# Fitting a minibinder to a DUF35 domain protein

The surface covered by this binder is built from strands and loops of a DUF35 domain-containing protein from Bacillaceae. It mixes aromatic and aliphatic side chains with charged groups and exposed backbone. The binder has 64 residues and meets the target with two helices.

Target sequence: MDIRKLLKSILQQYGHDVVYVEKDRRFRCSCYSERSGESADPNCPKCFGTSFYVTFRKVKVRRVISSVPETLIGVNKLTEEGNVTLKAYVYYMEYDAYPKEGDLILEVDWKNGIPVNIKEKLFISVVEPKLGDQGRVEFYQVYCRYTPKGANDDDALSTH

Starting binder sequence: MSEAEFIFRIFLANSKNPEEAIEAARDYLARYLKYADSEESKKYAKELVDEFEEFVKEYKKENQ

A model of the two together, with the target as the first chain:
């Protein structure tokens, strides 16, 4: 059984397209402040909050929500009031998608193949390549922090 | 859908107004061309810039 072909078939039948925002880690965005060392403007029109120059590509994925250990979502500090959930978005991607931690996934509304609205911006916290026989990558599981709508807005702002 | 329109629409969805999106897309394309490392990729980048500017002209006629 060819796992790469099986996943491709699953994504073609049950998946959807997202916009993958790839950081070019060689070049900082002009919105980044070296003086403060803080993250870039999360609403920067050029870098989408990645703090680096970006490029786009369309990637076929399937997203699920799963309960995960905190280490898989990159959250080592919780507020004393706690988070709403300890869940993650898990994205399945083909072996040649080459996802990287810190890149950004945009869930968008599509109209006639055109992205017309950004529903969610999701930073990749962990990339888990799934290896088959002889160590080749068969597909990726990509983890993003789960924050349901209506969660504490103060916590969402503090995690910029 | 053309790649130029794809790029524009992503920036438009993340921008306050179309002018901000056009500026962001032009910056994207300028860096894309600057960092192209083969004659094939440079040619592709130049064609994409031209395609984008033609798209902007048509967009402005239809929406302004």
């Amino acid at each position: 059984m060819d796992i790469r072909k099986l996943l491709k078939s699953i994504l073609q039948q049950y998946g959807h397209d997202v916009v993958y925002v790839e950081k070019d880690r060689r070049f900082r965005c002009s919105c980044y402040s070296e003086r403060s060392g803080e993250s870039a403007d999360p609403n920067c029109p050029k870098c989408f909050g990645t703090s680096f120059y970006v490029t786009f590509r369309k990637v076929k994925v399937r997203r699920v929500i799963s309960s995960v250990p905190e280490t898989l979502i990159g959250v080592n500090k919780l507020t004393e009031e706690g988070n709403v959930t300890l869940k993650a978005y898990v994205y399945y991607m083909e072996y040649d998608a080459y996802p990287k931690e810190g890149d950004l996934i945009l869930e968008v509304d599509w109209k006639n193949g055109i992205p017309v609205n950004i529903k969610e911006k999701l930073f990749i916290s962990v990339v888990e390549p799934k290896l088959g026989d002889q160590g080749r990558v068969e597909f990726y599981q990509v983890y993003c922090r789960y924050t349901p709508k209506g969660a504490n807005d103060d916590d969402a702002l503090s995690t910029h | 859908m053309s790649e130029a329109e794809f790029i524009f629409r992503i920036f438009l969805a993340n921008s306050k107004n179309p002018e901000e999106a056009i500026e962001a897309a032009r910056d994207y394309l300028a860096r894309y061309l600057k960092y192209a490392d083969s004659e094939e990729s440079k040619k592709y980048a130049k064609e994409l810039v031209d395609e984008f500017e033609e798209f902007v002209k048509e967009y402005k006629k239809e929406n302004q």

The binder's first helix lies across target Val19, Phe48, Phe56 and the stretch from Ile114 to Ile118. Its second helix runs past target Pro45, Lys46, Tyr53 and Phe27. All structures and effects on binding described here come from computation, not experiment.

Each trial mutates the baseline, meaning the best design so far, and is compared with it. Mutated positions always belong to the binder.

## Trial 1: Position 28

Glutamate goes in place of Tyr28, a second-helix residue that lies along target Val54, Thr55 and Phe56 and makes backbone hydrogen bonds with Tyr53 and Phe56.

Predicted affinity is lower, so the starting design remains the baseline. Glutamate only grazes target Tyr53 and Val54, and the hydrogen bonds are gone. A flexible, charged side chain probably cannot cover this strand as a ring does.

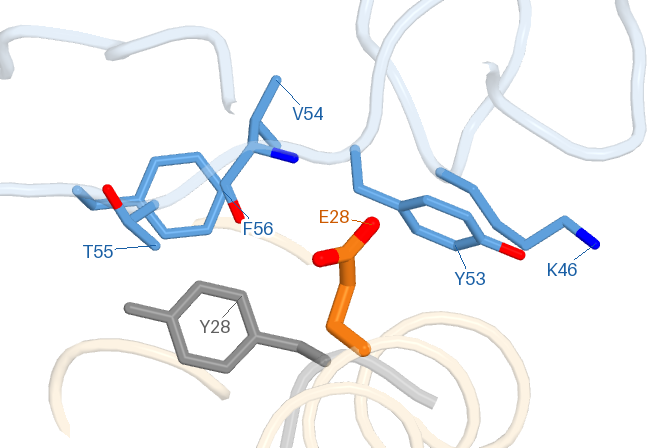
Glutamate in place of Tyr28 near target Tyr53 and Phe56, with the old side chain gray, the new one orange and target residues blue. Here and below, any dashes link polar atoms that lie close in one sampled model; the description keeps to bonds found in a majority of the models.

## Trial 2: Position 10

This trial puts leucine in place of Ile10, which points from the first helix into target Val19, Phe48 and Phe56.

The variant ranks higher and becomes the baseline. Leucine keeps those partners and also reaches target Pro115, although binder Tyr28 loses touch with Val54 and Thr55. Leucine is the same size as isoleucine but branches farther from the backbone, which may suit both this hydrophobic patch and the helix better.

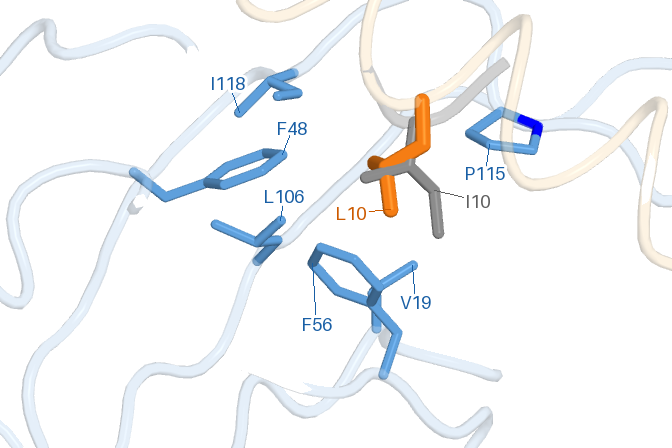
Leucine in place of Ile10, with target Val19, Phe48, Phe56 and Pro115.

## Trial 3: Position 31

Next comes tyrosine in place of Arg31, whose long side chain rests against target Phe27 and Tyr53 from the second helix.

Predicted affinity is higher, and Tyr31 joins Leu10 in the baseline. The tyrosine gives up target Phe27, stays against Tyr53, and both touches and hydrogen-bonds to Asp24. The likely advantage is a rigid ring that supplies packing while holding a hydroxyl near a polar partner.

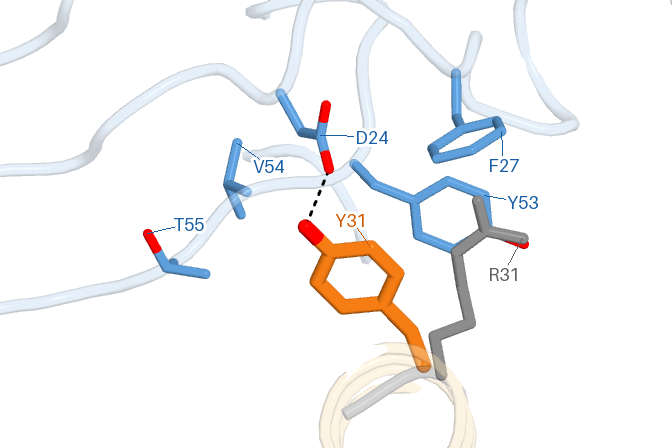
Tyrosine in place of Arg31, with target Asp24, Phe27 and Tyr53.

## Trial 4: Position 16

The mutation is glycine in place of Lys16, which sits in the loop between the helices and has no lasting contact with the target.

This design ranks lower and is set aside. Glycine makes no steady contact either, but binder Glu20 and Ala24 lose their contact with target Pro45. The effect seems indirect: a more flexible loop may position the second helix less well.

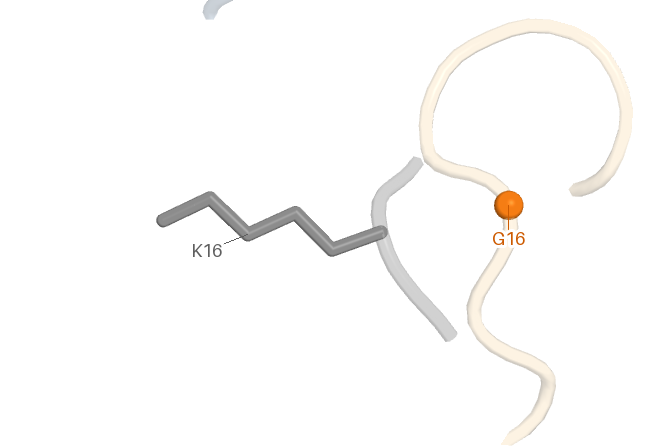
Glycine in place of Lys16, with no target residue close enough to be drawn.

## Trial 5: Positions 10, 11 and 28

Here phenylalanine goes in place of Leu10, aspartate in place of Phe11, and tryptophan in place of Tyr28. All the original residues touch target Phe56. Leu10 also meets target Val19, Phe48 and Pro115, while Phe11 meets Lys46 and Phe48.

Predicted affinity is far lower, and the baseline stands. The variant cannot be placed reliably on the target, so its contacts are unknown. Extra bulk and a new charge could both disturb the hydrophobic center, but this trial cannot separate them.

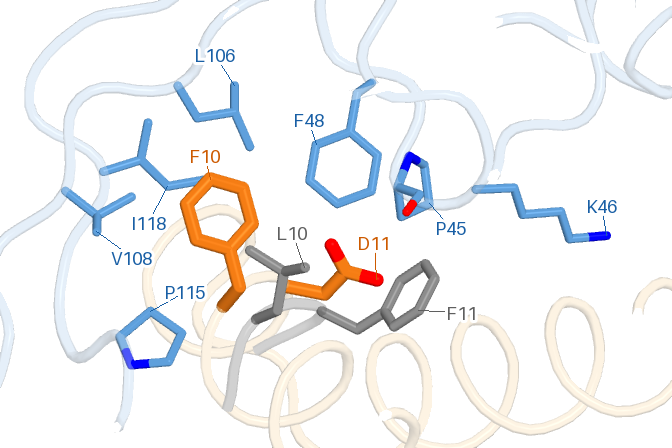
Phenylalanine in place of Leu10 and aspartate in place of Phe11, laid onto the baseline's pose near target Lys46, Phe48 and Pro115.

## Trial 6: Position 11

Glutamine is tried in place of Phe11, the first-helix ring that contacts target Lys46, Phe48 and Phe56.

The design ranks far lower and is dropped. Glutamine keeps target Phe48 and hydrogen-bonds to the backbone of Pro45, but loses Lys46 and Phe56. Binder Asn14 meanwhile loses its own bond to that backbone. The new polar contact appears to be poor compensation for a well-fitted ring.

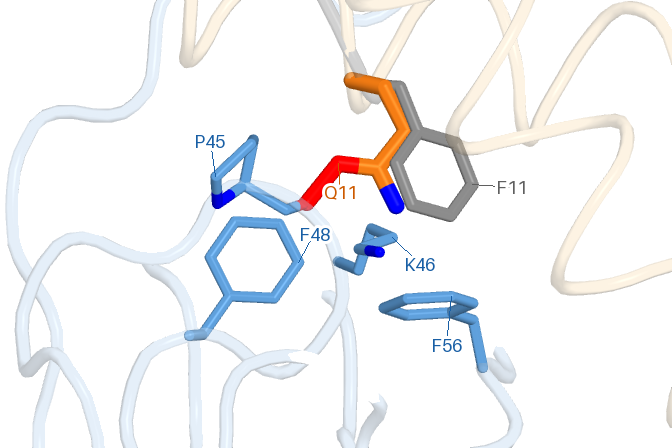
Glutamine in place of Phe11, with target Pro45, Lys46, Phe48 and Phe56.

## Trial 7: Position 24

This variant has asparagine in place of Ala24, whose methyl group on the second helix sits against target Pro45 and Lys46.

Predicted affinity is much lower, so alanine stays. Asparagine touches target Lys46 but not Pro45, and a salt bridge appears between binder Asp27 and Lys46. The helix probably approaches this loop too closely to accommodate a larger, polar side chain.

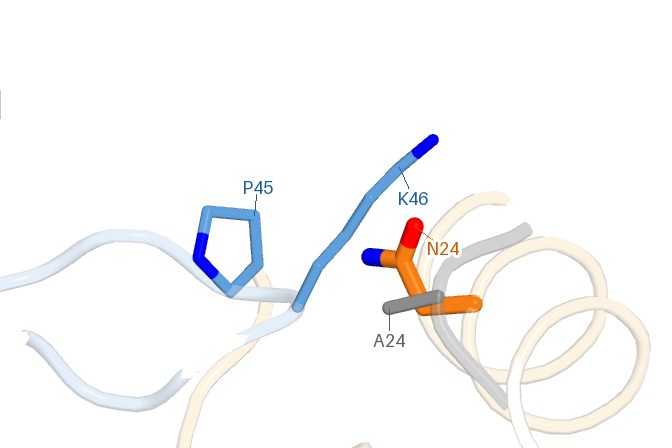
Asparagine in place of Ala24, beside target Pro45 and Lys46.

## Trial 8: Position 13

Isoleucine goes in place of Ala13, a first-helix residue touching target Asn117 and Ile118.

The variant ranks lower and is not kept. Isoleucine retains those contacts and adds target Pro115 and Val116, while binder Leu10 loses Pro115. The added bulk may shift the helix at its neighbor's expense, and a side chain branched so near the backbone also suits helices less well than alanine.

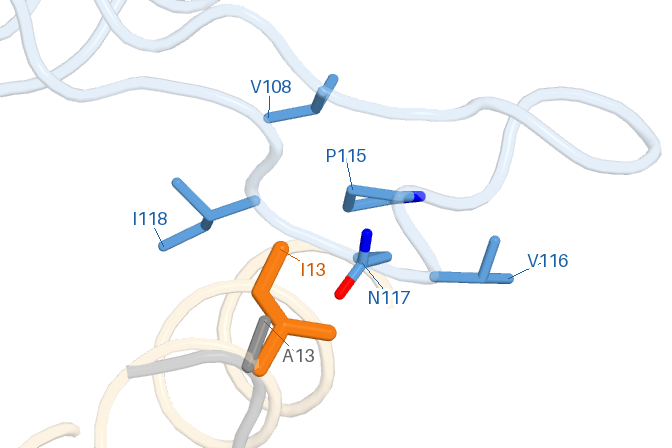
Isoleucine in place of Ala13, along target Pro115, Val116, Asn117 and Ile118.

## Trial 9: Position 5

The mutation is leucine in place of Glu5, which touches target Ile114 from early in the first helix.

Predicted affinity is essentially unchanged, and the baseline keeps glutamate. Leucine touches the same residue, while contact with target Val19 passes from binder Leu10 to Phe6. This position may be too exposed for added hydrophobicity to pay.

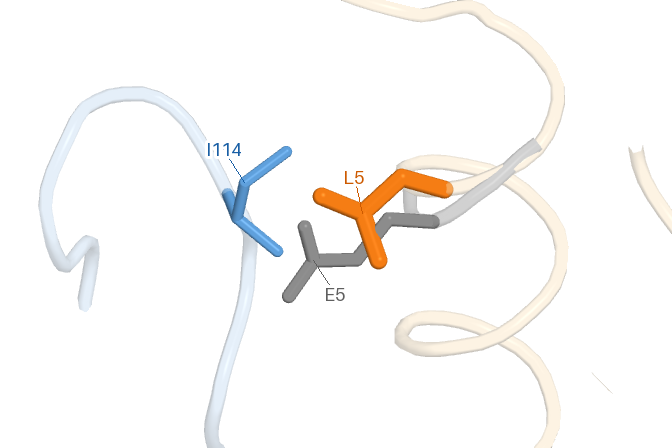
Leucine in place of Glu5, next to target Ile114.

## Trial 10: Positions 14, 27 and 35

This trial combines alanine in place of Asn14, glutamate in place of Asp27, and asparagine in place of Tyr35. Asn14, on the first helix, hydrogen-bonds to target Lys121 and the backbone of Cys44 and Pro45, and touches Phe48 and Ile118. On the second helix, Asp27 meets target Lys46 and Tyr35 meets target Phe27.

The combination ranks far lower and is discarded. Ala14 touches target Pro45 and Phe48 but loses the hydrogen bonds. Glu27 forms a salt bridge with Lys46, and Asn35 only brushes target Arg26 and Phe27. The lost bonds and the lost ring are both plausible causes.

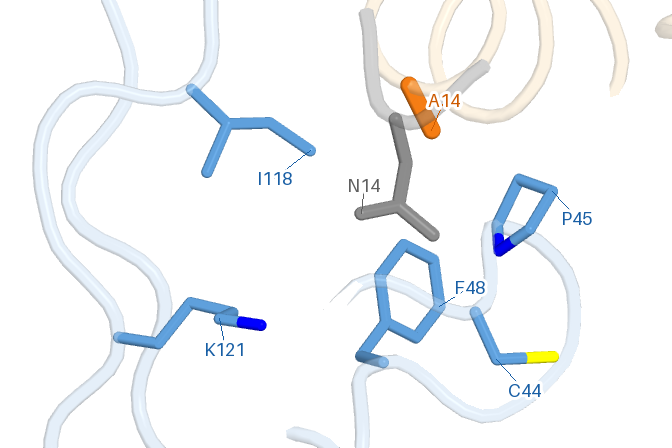
Alanine in place of Asn14, with target Cys44, Pro45, Phe48 and Lys121.

## Trial 11: Positions 14, 24 and 27

Alanine in place of Asn14 and glutamate in place of Asp27 now come with asparagine in place of Ala24. The original residues all contact the target loop from Cys44 to Lys46.

Predicted affinity is far lower, leaving the baseline as it is. No dependable binding arrangement emerges from which to read contacts. Asn24 was very costly alone and could account for the result, so little can be inferred about the other mutations.

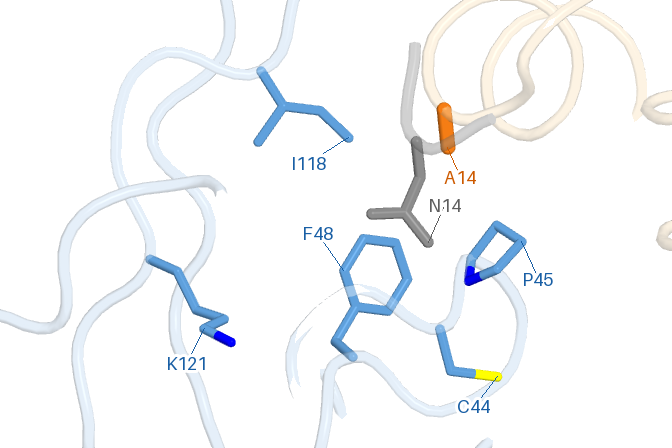
Alanine in place of Asn14, shown among target Cys44, Pro45, Ile118 and Lys121.

## Trial 12: Position 14

Glutamine goes in place of Asn14, lengthening by one carbon the amide side chain that bonds to target Cys44, Pro45 and Lys121.

This design ranks much lower, and asparagine is retained. Glutamine still bonds to target Lys121 and the Cys44 backbone, but trades the Pro45 bond for one to the Pro42 backbone and loses Ile118. Binder Glu20 and Ala24 also part from Pro45. The longer reach may disturb how the target loop sits against the binder.

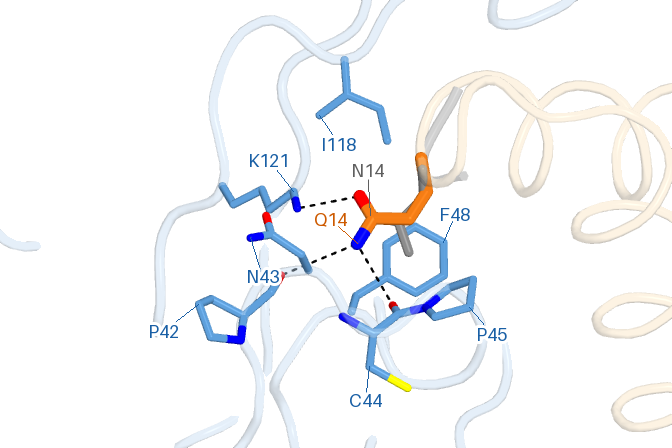
Glutamine in place of Asn14, with target Pro42, Cys44, Pro45 and Lys121.

## Trial 13: Positions 9, 27 and 32

The mutations are tyrosine in place of Arg9, glutamate in place of Asp27, and arginine in place of Tyr32. Arg9 touches target Ile114 from the first helix, Asp27 touches target Lys46, and Tyr32, on the second helix, has no steady partner in the baseline.

Predicted affinity is higher, and all three mutations enter the baseline. Tyr9 keeps target Ile114, while Arg32 makes no lasting contact. Glu27 adds a salt bridge to target Lys46 and reaches Tyr53. Its extra length is a plausible contributor, but no variant isolates any of these mutations.

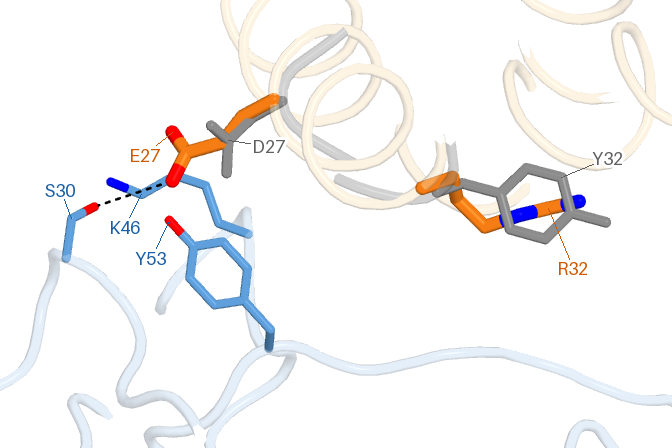
Glutamate in place of Asp27 and arginine in place of Tyr32, with target Ser30, Lys46 and Tyr53.

## Trial 14: Position 11

Tryptophan is tried in place of Phe11, enlarging the ring that lies against target Lys46, Phe48 and Phe56.

The variant ranks far lower and is not carried forward. Tryptophan keeps both target phenylalanines and bonds to the Pro45 backbone, but loses Lys46. Binder Asn14 also loses its bond to target Cys44. Together with the glutamine result, this suggests that the site needs phenylalanine's size and shape as well as its hydrophobicity.

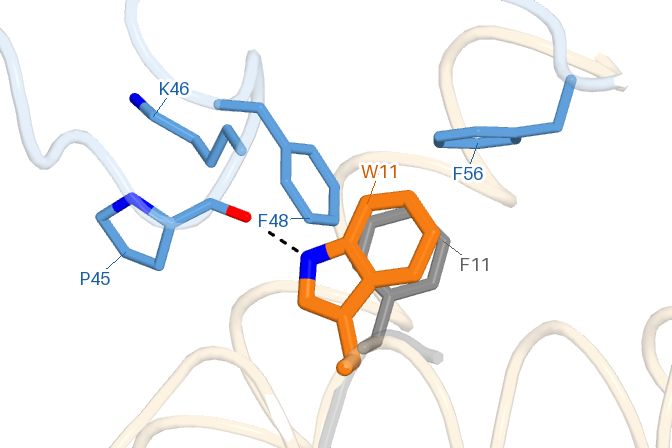
Tryptophan in place of Phe11, with target Pro45, Lys46, Phe48 and Phe56.

## Trial 15: Position 10

Phenylalanine in place of Leu10 is now tested alone, at the position touching target Val19, Phe48, Phe56 and Pro115.

Predicted affinity is much lower, so leucine stays. The ring keeps all those partners and adds target Leu106, but binder Glu5 loses Ile114, Phe6 loses Val19, and Asn14 loses its bond to Pro45. An oversized side chain probably displaces the helix, so a residue can gain contacts while the interface suffers.

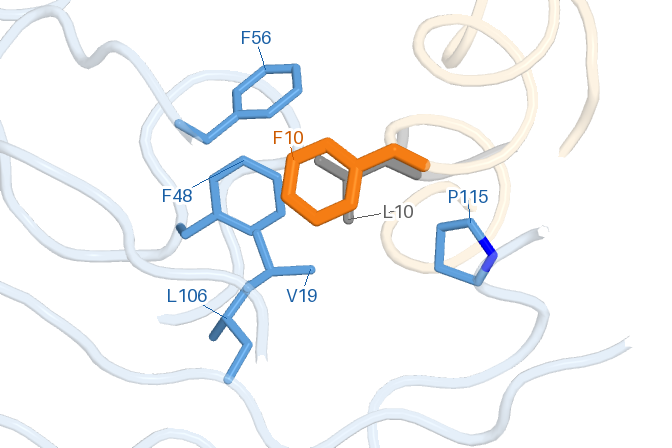
Phenylalanine in place of Leu10, with target Val19, Phe48, Phe56, Leu106 and Pro115.

## Trial 16: Position 14

This trial puts phenylalanine in place of Asn14, the hydrogen-bonding partner of target Cys44, Pro45 and Lys121.

It ranks lower, and the baseline holds. The ring lies against target Asn43, Pro45, Phe48 and Ile118 without those bonds, and binder Leu10 loses Phe48. That packing, plus a new hydrogen bond from binder Lys16 to target Asn117, may explain why the penalty is smaller than for glutamine. Neither replacement reproduces asparagine's fit.

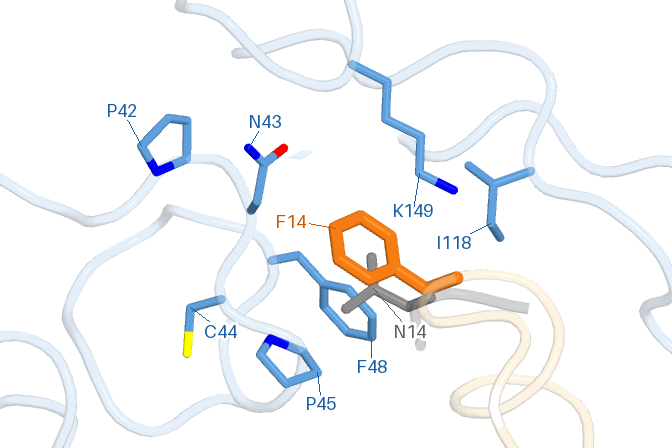
Phenylalanine in place of Asn14, with target Asn43, Pro45, Phe48 and Ile118.

## Trial 17: Position 11

Aspartate goes in place of Phe11, this time alone, where the ring meets target Lys46, Phe48 and Phe56.

Predicted affinity is far lower, and the mutation is dropped. Aspartate loses all those partners and only skims target Pro45, while binder Asn14 loses its bonds to Pro45 and Lys121. A short, charged side chain likely leaves the hydrophobic site unfilled. Every replacement tried here also disturbs Asn14, suggesting that the two positions work together.

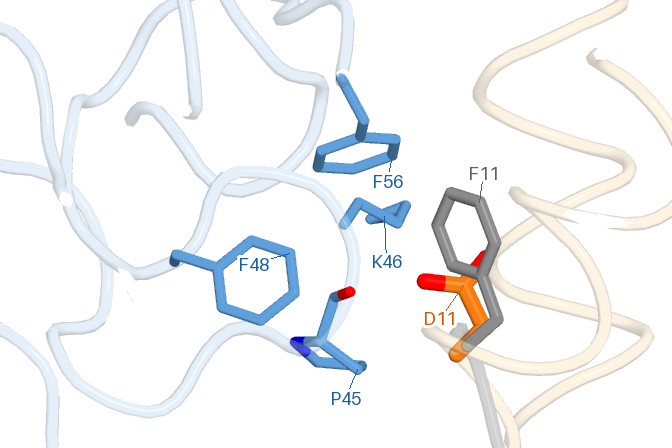
Aspartate in place of Phe11, with target Pro45, Lys46, Phe48 and Phe56.

## Trial 18: Positions 5, 27 and 31

This variant carries arginine in place of Glu5, histidine in place of Glu27, and leucine in place of Tyr31. Glu5 touches target Ile114, Glu27 pairs with target Lys46 and touches Tyr53, and Tyr31 bonds to target Asp24 while resting against Tyr53.

The design ranks lower and is set aside. Arg5 keeps target Ile114, His27 touches only Lys46 and forms no salt bridge, and Leu31 keeps only Tyr53. The lost polar interactions probably matter, though their separate costs are unknown.

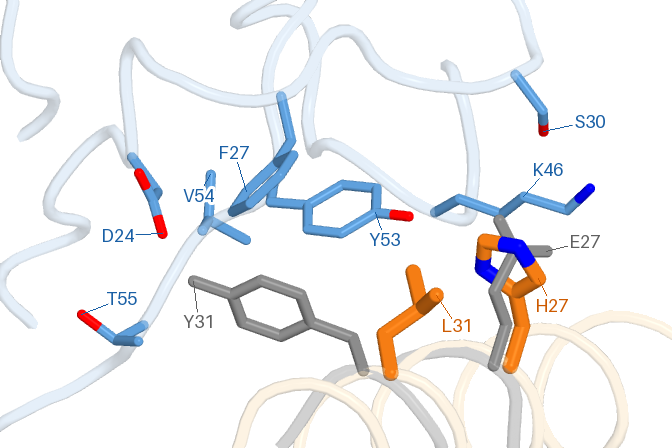
Leucine in place of Tyr31 and histidine in place of Glu27, with target Asp24, Lys46 and Tyr53.

## Trial 19: Position 24

Glutamate is tried in place of Ala24, the small residue against target Pro45 and Lys46.

Predicted affinity is lower, so alanine remains. Glutamate keeps target Pro45 but loses Lys46, forming no salt bridge despite their opposite charges. Binder Leu10 also loses target Phe48 and Pro115. As with asparagine, a larger polar side chain seems to fit this close approach poorly.

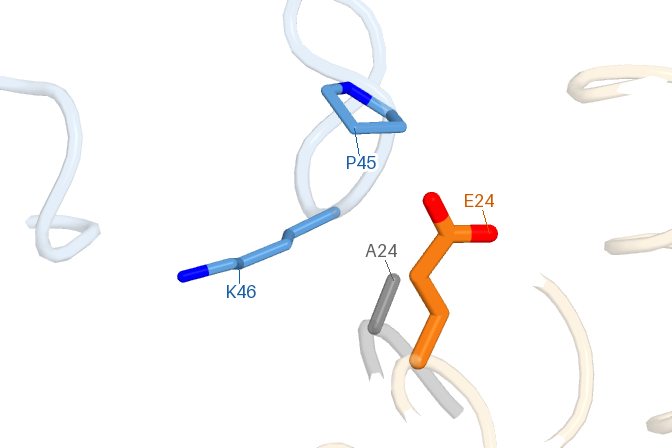
Glutamate in place of Ala24, beside target Pro45 and Lys46.

## The final design

The best design comes from trial 13. It ranks far higher than the start, and its interface is predicted with confidence. It carries tyrosine in place of Arg9, leucine in place of Ile10, glutamate in place of Asp27, tyrosine in place of Arg31, and arginine in place of Tyr32.

Final binder sequence: MSEAEFIFYLFLANSKNPEEAIEAAREYLAYRLKYADSEESKKYAKELVDEFEEFVKEYKKENQ

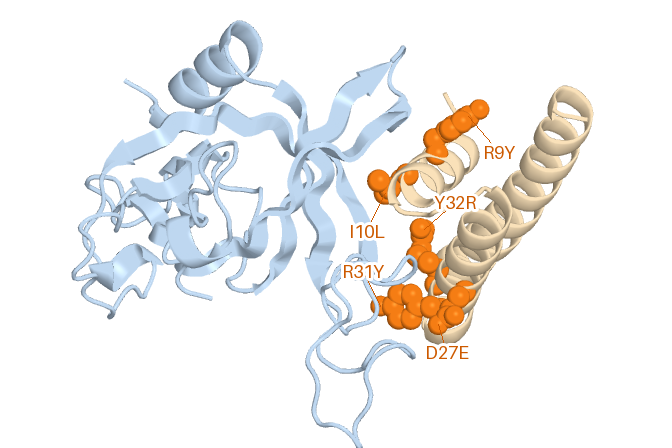
The whole final complex, with the target pale blue, the binder pale orange and side chains that differ from the start as orange spheres.

## What this target wants from a binder

The predictions favor a closely fitted hydrophobic center, with binder Leu10 and Phe11 against target Phe48 and Phe56. Beside it, they favor the short amide of Asn14, which bonds to target Lys121 and the backbone of Cys44 and Pro45. Small alanines do best among the residues tried at binder positions 13 and 24.

Along the second helix, the predictions favor tyrosine at position 28 against target Phe56, and at position 31 against target Asp24 and Tyr53. Binder Glu27 pairs with target Lys46, although its benefit is seen only together with Tyr9 and Arg32. Position 5 accepts either glutamate or leucine.

The changes to avoid, on these predictions, are larger rings at binder positions 10 and 11, polar residues at 11, glutamate at 28, glutamine or phenylalanine at 14, extra bulk at 13 and 24, and glycine at loop position 16. A new contact is worth judging by what it costs the neighboring residues.